# A nanobody interface with nucleoside 2-deoxyribosyltransferase

The starting design was a 125-residue nanobody that sat mainly against the C-terminal helix and neighbouring strands of nucleoside 2-deoxyribosyltransferase from Alphaproteobacteria. All structures and outcomes described here were computed rather than measured, and real binding may differ.

Target sequence: MKVYCVHSRAFDFRNAYYKPLAQLAKATGHTFIFPHEQEDAVQNSQDIIRSCDLVVAEVSFPSIGMGIEIGWAHAYGKPIVAIFRQNANLSSSLHIITNDIHSYADPEEIASIVAPFLE

Starting design: EVQLVESGGGLVEAGGSLRLSCVASGLTSDDYAMAWFRQVPGQEREFVSHILLKYDLTYYADSVKGRFTISRDNAKNAMYLQMNELKPDDTAVYYCAARSLPIPRGGFRRMKYFWGQGTQVTVSS

Computed backbone of the complex, before any changes:
Amino acid sequence: MKVYCVHSRAFDFRNAYYKPLAQLAKATGHTFIFPHEQEDAVQNSQDIIRSCDLVVAEVSFPSIGMGIEIGWAHAYGKPIVAIFRQNANLSSSLHIITNDIHSYADPEEIASIVAPFLE
Amino acid sequence: EVQLVESGGGLVEAGGSLRLSCVASGLTSDDYAMAWFRQVPGQEREFVSHILLKYDLTYYADSVKGRFTISRDNAKNAMYLQMNELKPDDTAVYYCAARSLPIPRGGFRRMKYFWGQGTQVTVSS
């Protein structure tokens, strides 16, 4: 599978989001796209999202860029798994886009939430 | 009803080894993550390691990586934590935990943890 990883930049996403998903990618052999892994953001993310099989979205910290990418994924009919910190305030419009919305307490839980969607 | 029973704790000198066991009952499928947490009195529970049963995938906290190994025995419905090169800072009550995994297109679900009673590990200097 090819998985695009949506998130805001308002938290330590390299350690708290990318790291557990990178370990899952290595263990399963699936391709995960981490758009801010390098200093420069991934370009043409719309085309990448169109070509992916799954979108994972960390939605604890809303941003305009995140909303645009989630909107593209929804418009293309891509499966979307939304994850959030259990004390975060979620946008009410998220339920319009996906029913796969799951909270986590610790970053280590992220892999266990996402893994069932890679089947 | 999911029930978890830990064993194997005790007193050990620094540099020593212990093997913790967790026997689970009531798990009806492999759609669980099993984990070890530890807690020092007055502090929050700290993640140590987990294994995703269906995928046989393992994860470790940085503080124990390379020293601790999580494994399971499907025939005995048991999970183990092999703890090597123990340090005084590893002294804690160790808890076995289990939680269900999401079901794709199953709607919103909060992950529910089932906890064991804990086993004391004490590492003397």

Numbering runs sequentially along each chain, not by an antibody scheme. Target residues are labelled as such, and all others belong to the binder.

CDR2 lay across the helices carrying target Q23, A27 and A115, with K54 forming a salt bridge to target E119. CDR3 reached from target E109 and S112, over the hydrophobic target residues I113, P116 and F117, to target F84 and I101 in the strands. In the framework, F47 touched target E108 and D62 paired with target K19. Each variant added two mutations to the running best, initially this design.

## The helical face around target S112

The first variant changed R to G at position 99 and R to K at position 109. R99 had rested against target E109 and hydrogen-bonded to target S112, while R109 had only grazed target I101 and H102. Against the running best, the variant lost on predicted affinity. It could not be placed reliably on the target. Glycine offers no side-chain hydrogen bond and may have loosened CDR3, although the lysine could also have contributed.

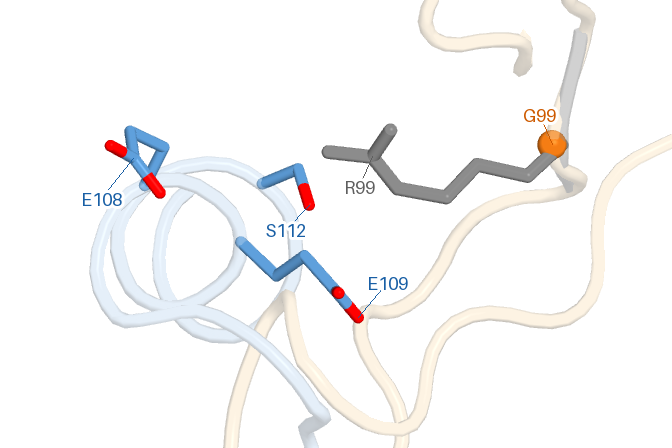
R to G at position 99, overlaid on the earlier pose, with the old side chain in gray, the new residue in orange and target E108, E109 and S112 in blue. Here and below, any dashes link polar atoms that lie close in one sampled model; the text goes by what most predictions agree on, which may be fewer bonds.

L to S at position 52 was paired with L to Y at position 101. Both leucines had contacted target S112, and L101 also target P116. For this binder, the pair was predicted to hinder binding. The bound orientation was uncertain, but serine may have supplied too little nonpolar surface, or tyrosine too much bulk.

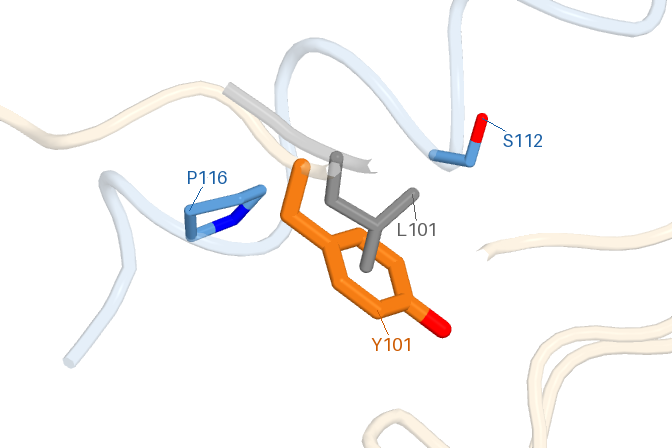
L to Y at position 101, with target S112 and P116.

The next variant changed L to Y at both positions 52 and 57, where the leucines had met target S112 and A27, respectively. Per the model, this probably lowered affinity for the target. No dependable complex emerged. Two aromatic rings may have been hard to accommodate so close to the helices.

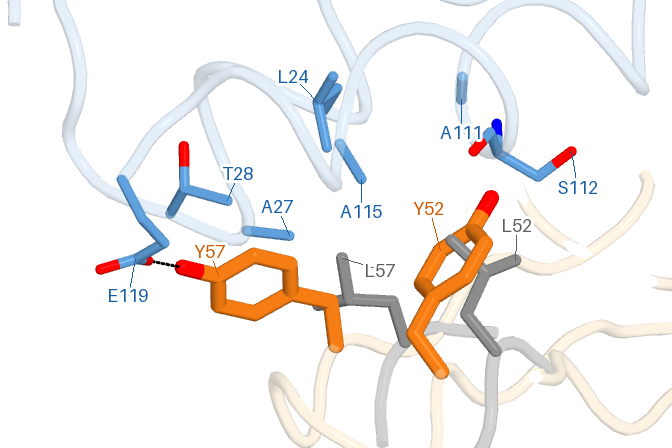
L to Y at positions 52 and 57, with target residues including L24, A27, S112 and A115.

## CDR3 between helix and strands

R to Y at position 99 came with F to W at position 108. R99 had engaged target E109 and S112, and F108 had lain against target F84 and I101. When these mutations were introduced, predicted binding improved, and the variant became the running best. Y99 both hydrogen-bonded to target S112 and packed against it. W108 kept the hydrophobic contacts and added a main-chain hydrogen bond with target N99, while M111 gained contact with target E109. The new rings may have seated CDR3 more firmly, though neither can be credited alone.

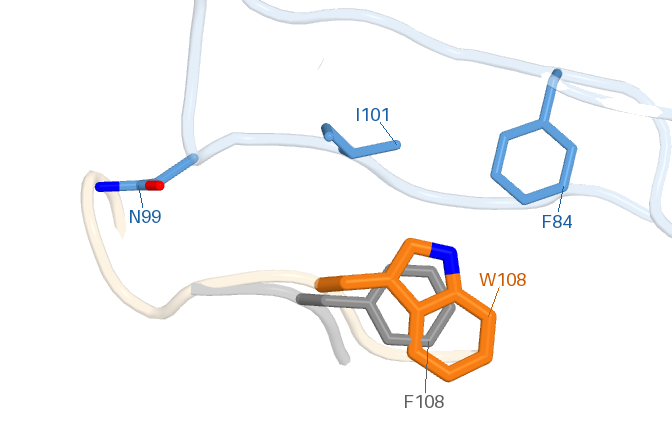
F to W at position 108, with target F84, N99 and I101.

P to R at position 102 was then combined with M to L at position 111. P102 had touched target H102, I113 and F117, and M111 target E109 and I113. With these changes, the binder was expected to grip the target less well. Its position was poorly defined. Losing the proline's packing may have been costly in this version of the loop, but the two effects could not be separated.

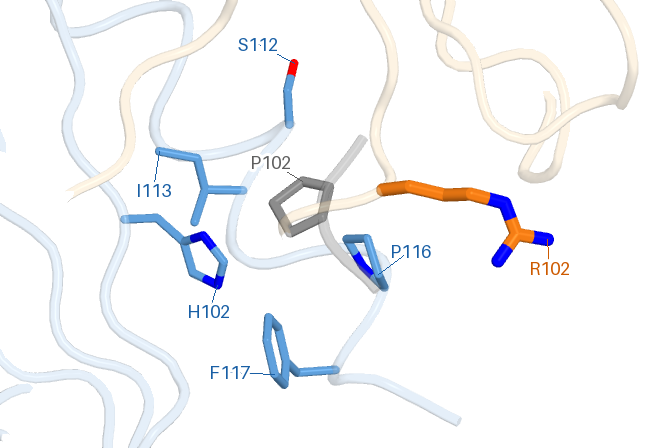
P to R at position 102, overlaid on the earlier pose near target H102, I113 and F117.

Another variant carried L to R at position 52 and R to K at position 109. L52 had sat against target S112, and R109 had brushed target I101, H102 and S103. Against the running best, it lost heavily on modelled affinity and had no clear binding orientation. A long, charged side chain plausibly fitted poorly against the helix, although the lysine had now appeared in two losses.

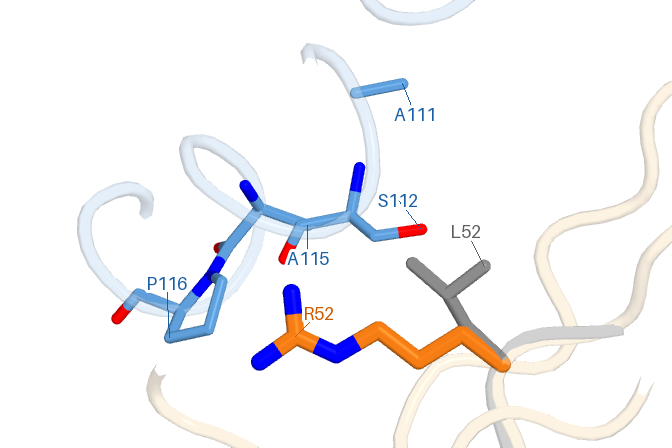
L to R at position 52, overlaid on the earlier pose near target A111, S112, A115 and P116.

I to V at position 103 was tested with M to L at position 111. I103 had made marginal contact with target D100, and M111 had lain against target E109 and I113. The pair helped predicted binding and was carried forward. V103 and L111 kept the same partners as their predecessors, so the contacts did not explain the gain. Leucine was apparently acceptable at 111, which suggested that R102 had been the liability in the earlier pairing.

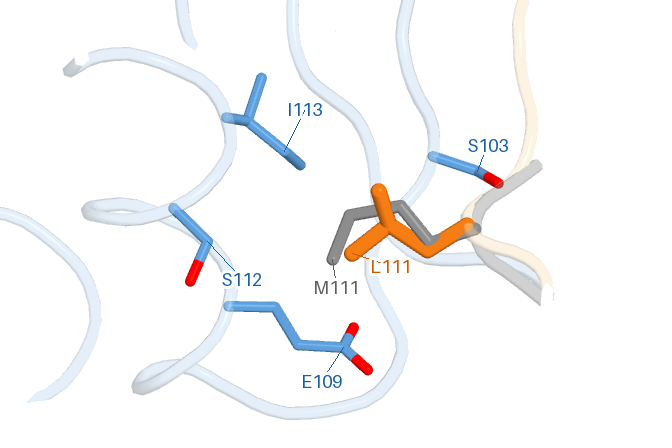
M to L at position 111, with target S103, E109, S112 and I113.

## The patch at target P116 and F117, and the CDR2 rim

P to H at position 102 and P to L at position 104 replaced both CDR3 prolines. P102 had contacted target H102 and I113, and P104 target P116 and F117. According to the model, affinity probably fell sharply. No trustworthy pose was obtained. Proline restricts the backbone, so the mutations may have disturbed the loop shape presented to this patch.

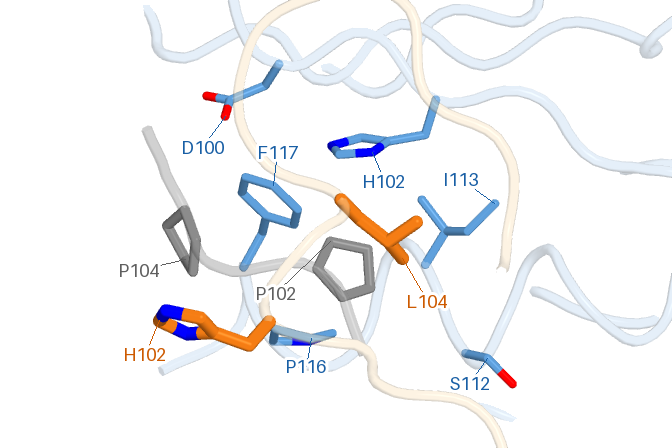
P to H at position 102 and P to L at position 104, overlaid on the earlier pose near target H102, I113, P116 and F117.

L to K at position 57 accompanied P to I at position 104. L57 had touched target A27, and P104 target P116 and F117. When both entered the running best, computed binding declined steeply, and the complex was left unresolved. A charge beside the target's alanine, the loss of the proline's constraint, or both could account for this.

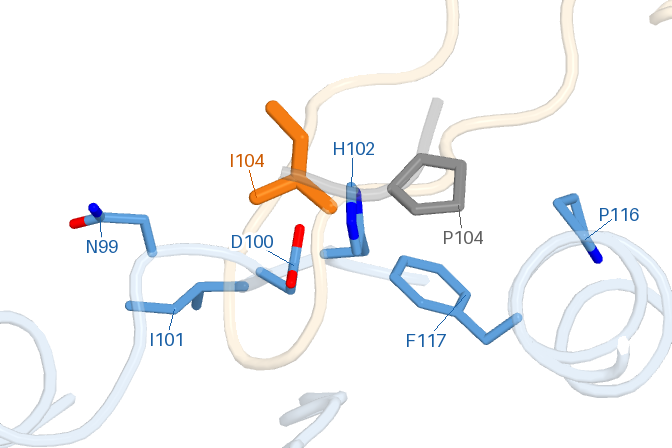
P to I at position 104, overlaid on the earlier pose near target H102, P116 and F117.

Y to S at position 55 was combined with R to I at position 105. Y55 had covered target A115 and hydrogen-bonded to target E119, while R105 had made a backbone hydrogen bond to target D100. With this pair, the binder was predicted to grip the target far worse. New contacts could not be assigned. Serine was probably too short to replace the tyrosine, and the branched isoleucine may have strained CDR3.

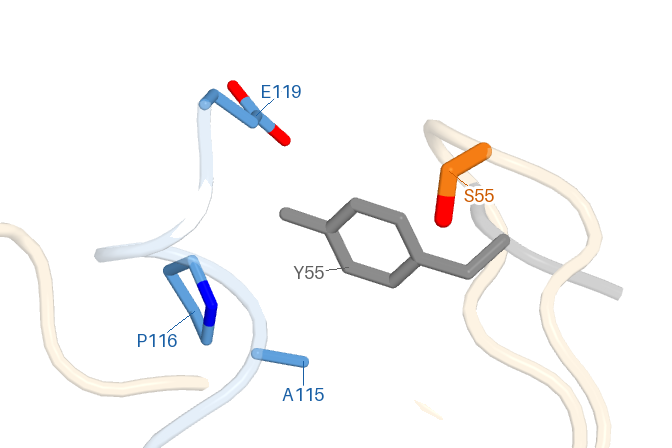
Y to S at position 55, with target A115, P116 and E119.

## The strands around target F84 and H102

W to F at position 108 and L to M at position 111 restored two starting residues. W108 had contacted target F84, H95 and I101 and bonded to the backbone of target N99, while L111 had touched target E109 and I113. Against the running best, the variant lost on predicted affinity. F108 retained only target F84 and I101, and M111 only target I113. Y55 and P102 gained contact with target P116 and F117, respectively, but H50 left target E108, and K54 and Y55 lost their polar links to target E119. This suggested that changes in CDR3 had shifted CDR2 as well.

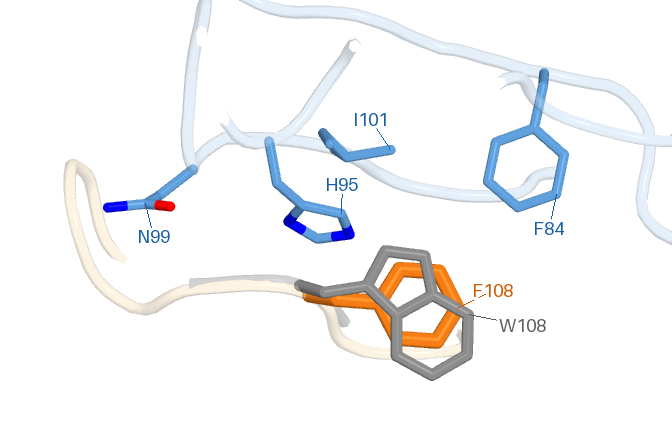
W to F at position 108, with target F84, H95, N99 and I101.

L to I at position 57 was paired with P to V at position 102. L57 had met target A27, and P102 target H102 and I113. In the prediction, the pair greatly hindered binding, leaving no well-defined complex. Both replacements were nonpolar, so side-chain shape or backbone preference probably mattered more than hydrophobicity.

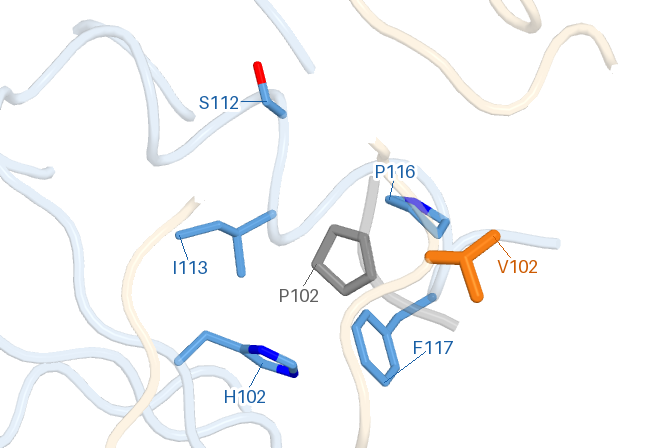
P to V at position 102, overlaid on the earlier pose near target H102, I113 and F117.

The following variant changed P to Y at position 102 and P to F at position 104. Together the prolines had covered target H102, I113, P116 and F117. Per the model, these mutations probably lowered affinity by a wide margin. The binder's placement was again uncertain, and the rings may have crowded the patch or reshaped the loop.

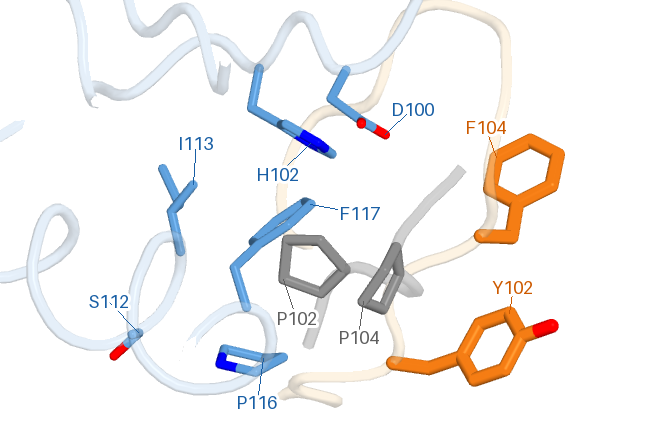
P to Y at position 102 and P to F at position 104, with target residues including H102, I113, P116 and F117.

P to R at position 102 was next combined with W to I at position 108. P102 had rested on target H102 and I113, and W108 had engaged target F84, H95, N99 and I101. When these were introduced, modelled binding improved, and the variant became the running best. R102 made no consistent target contact, and I108 kept only target F84. Y55 gained target T28 and L57 gained target Q23 and L24, whereas L52 eased away from target S112, and L101 and P104 left target P116. Since R102 had earlier lost in a design containing W108, the smaller isoleucine may have allowed a different seating that accommodated the arginine.

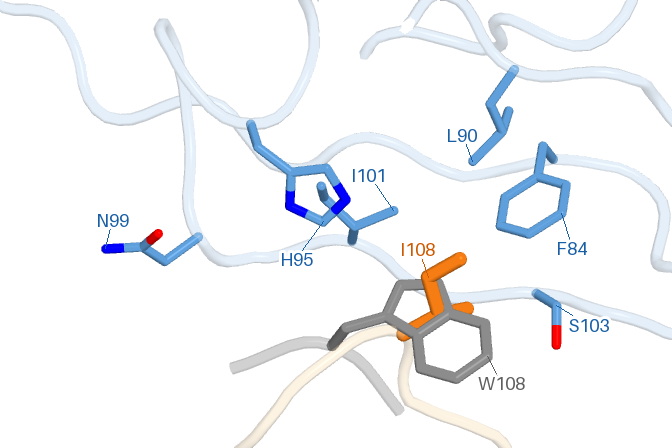
W to I at position 108, with target residues including F84, L90, H95 and I101.

## Contacts at target Q86, E109 and S112

L to I at position 52 came with R to Y at position 110. L52 had only skimmed target A111 and S112, and R110 had hydrogen-bonded to target Q86. With these mutations, the binder was expected to grip the target about as well as before, and the running best was retained. I52 packed against target A111 and S112, but Y110 merely grazed target H102 and S103, and R109 lost its bond to the backbone of target N99. Closer packing may have offset the lost hydrogen bonds.

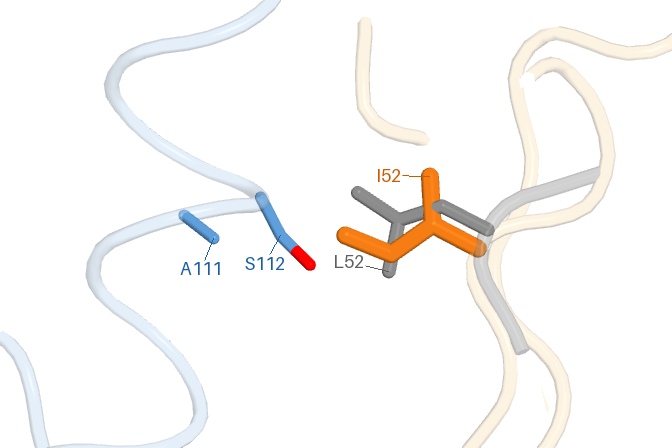
L to I at position 52, with target A111 and S112.

Y to F at position 99 was tested with L to I at position 111. Y99 had packed against and hydrogen-bonded to target S112, and L111 had touched target E109 and I113. Against the running best, the variant lost heavily on computed affinity. F99 kept the packing without the hydrogen bond, I111 retained only target E109, and Y113 lost its packing against that glutamate. The missing hydroxyl and the altered branching may both have weakened the fit along the helix.

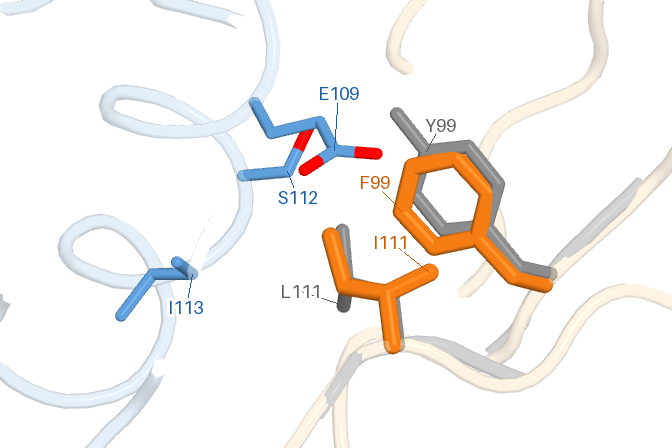
Y to F at position 99 and L to I at position 111, with target E109, S112 and I113.

## The interface as a whole

The best design overall arose from P to R at position 102 with W to I at position 108. It differed from the start by Y99, R102, V103, I108 and L111, had a confidently modelled interface, and was predicted to bind far better than the starting design.

Final design: EVQLVESGGGLVEAGGSLRLSCVASGLTSDDYAMAWFRQVPGQEREFVSHILLKYDLTYYADSVKGRFTISRDNAKNAMYLQMNELKPDDTAVYYCAAYSLRVPRGGIRRLKYFWGQGTQVTVSS

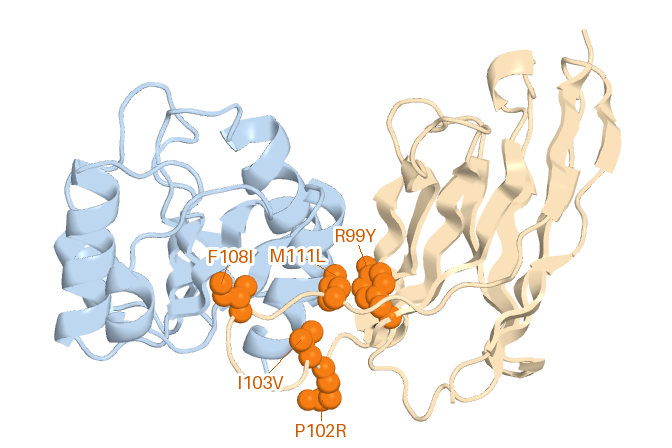
The final complex, with the target in pale blue, the binder in pale orange and side chains that differ from the start as orange spheres.

The predictions favored a binder that held both the helices and the strands. Along the C-terminal helix, they favored a hydroxyl-bearing ring at 99 for target S112, leucine at 101 beside it, and leucine at 111 for target E109 and I113, supported by Y113. F47, H50 and Y59 surrounded target E108, while tyrosine at 55 and leucine at 57 supplied packing against target Q23, L24, A27, T28 and A115. On the strand side, the favored arrangement had a hydrophobic residue at 108 against target F84, R110 bonded to target Q86, and R109 forming a salt bridge with target D100 and main-chain bonds with target I101 and S103.

The predictions disfavored variants that replaced Y55, L57, P104 or R109, removed the hydroxyl at 99, or put serine, tyrosine or arginine in place of an aliphatic residue at 52. Because mutations came in pairs, each single-site preference remains an inference. Context mattered most clearly at 102, where giving up proline was favored only when arginine arrived together with isoleucine at 108.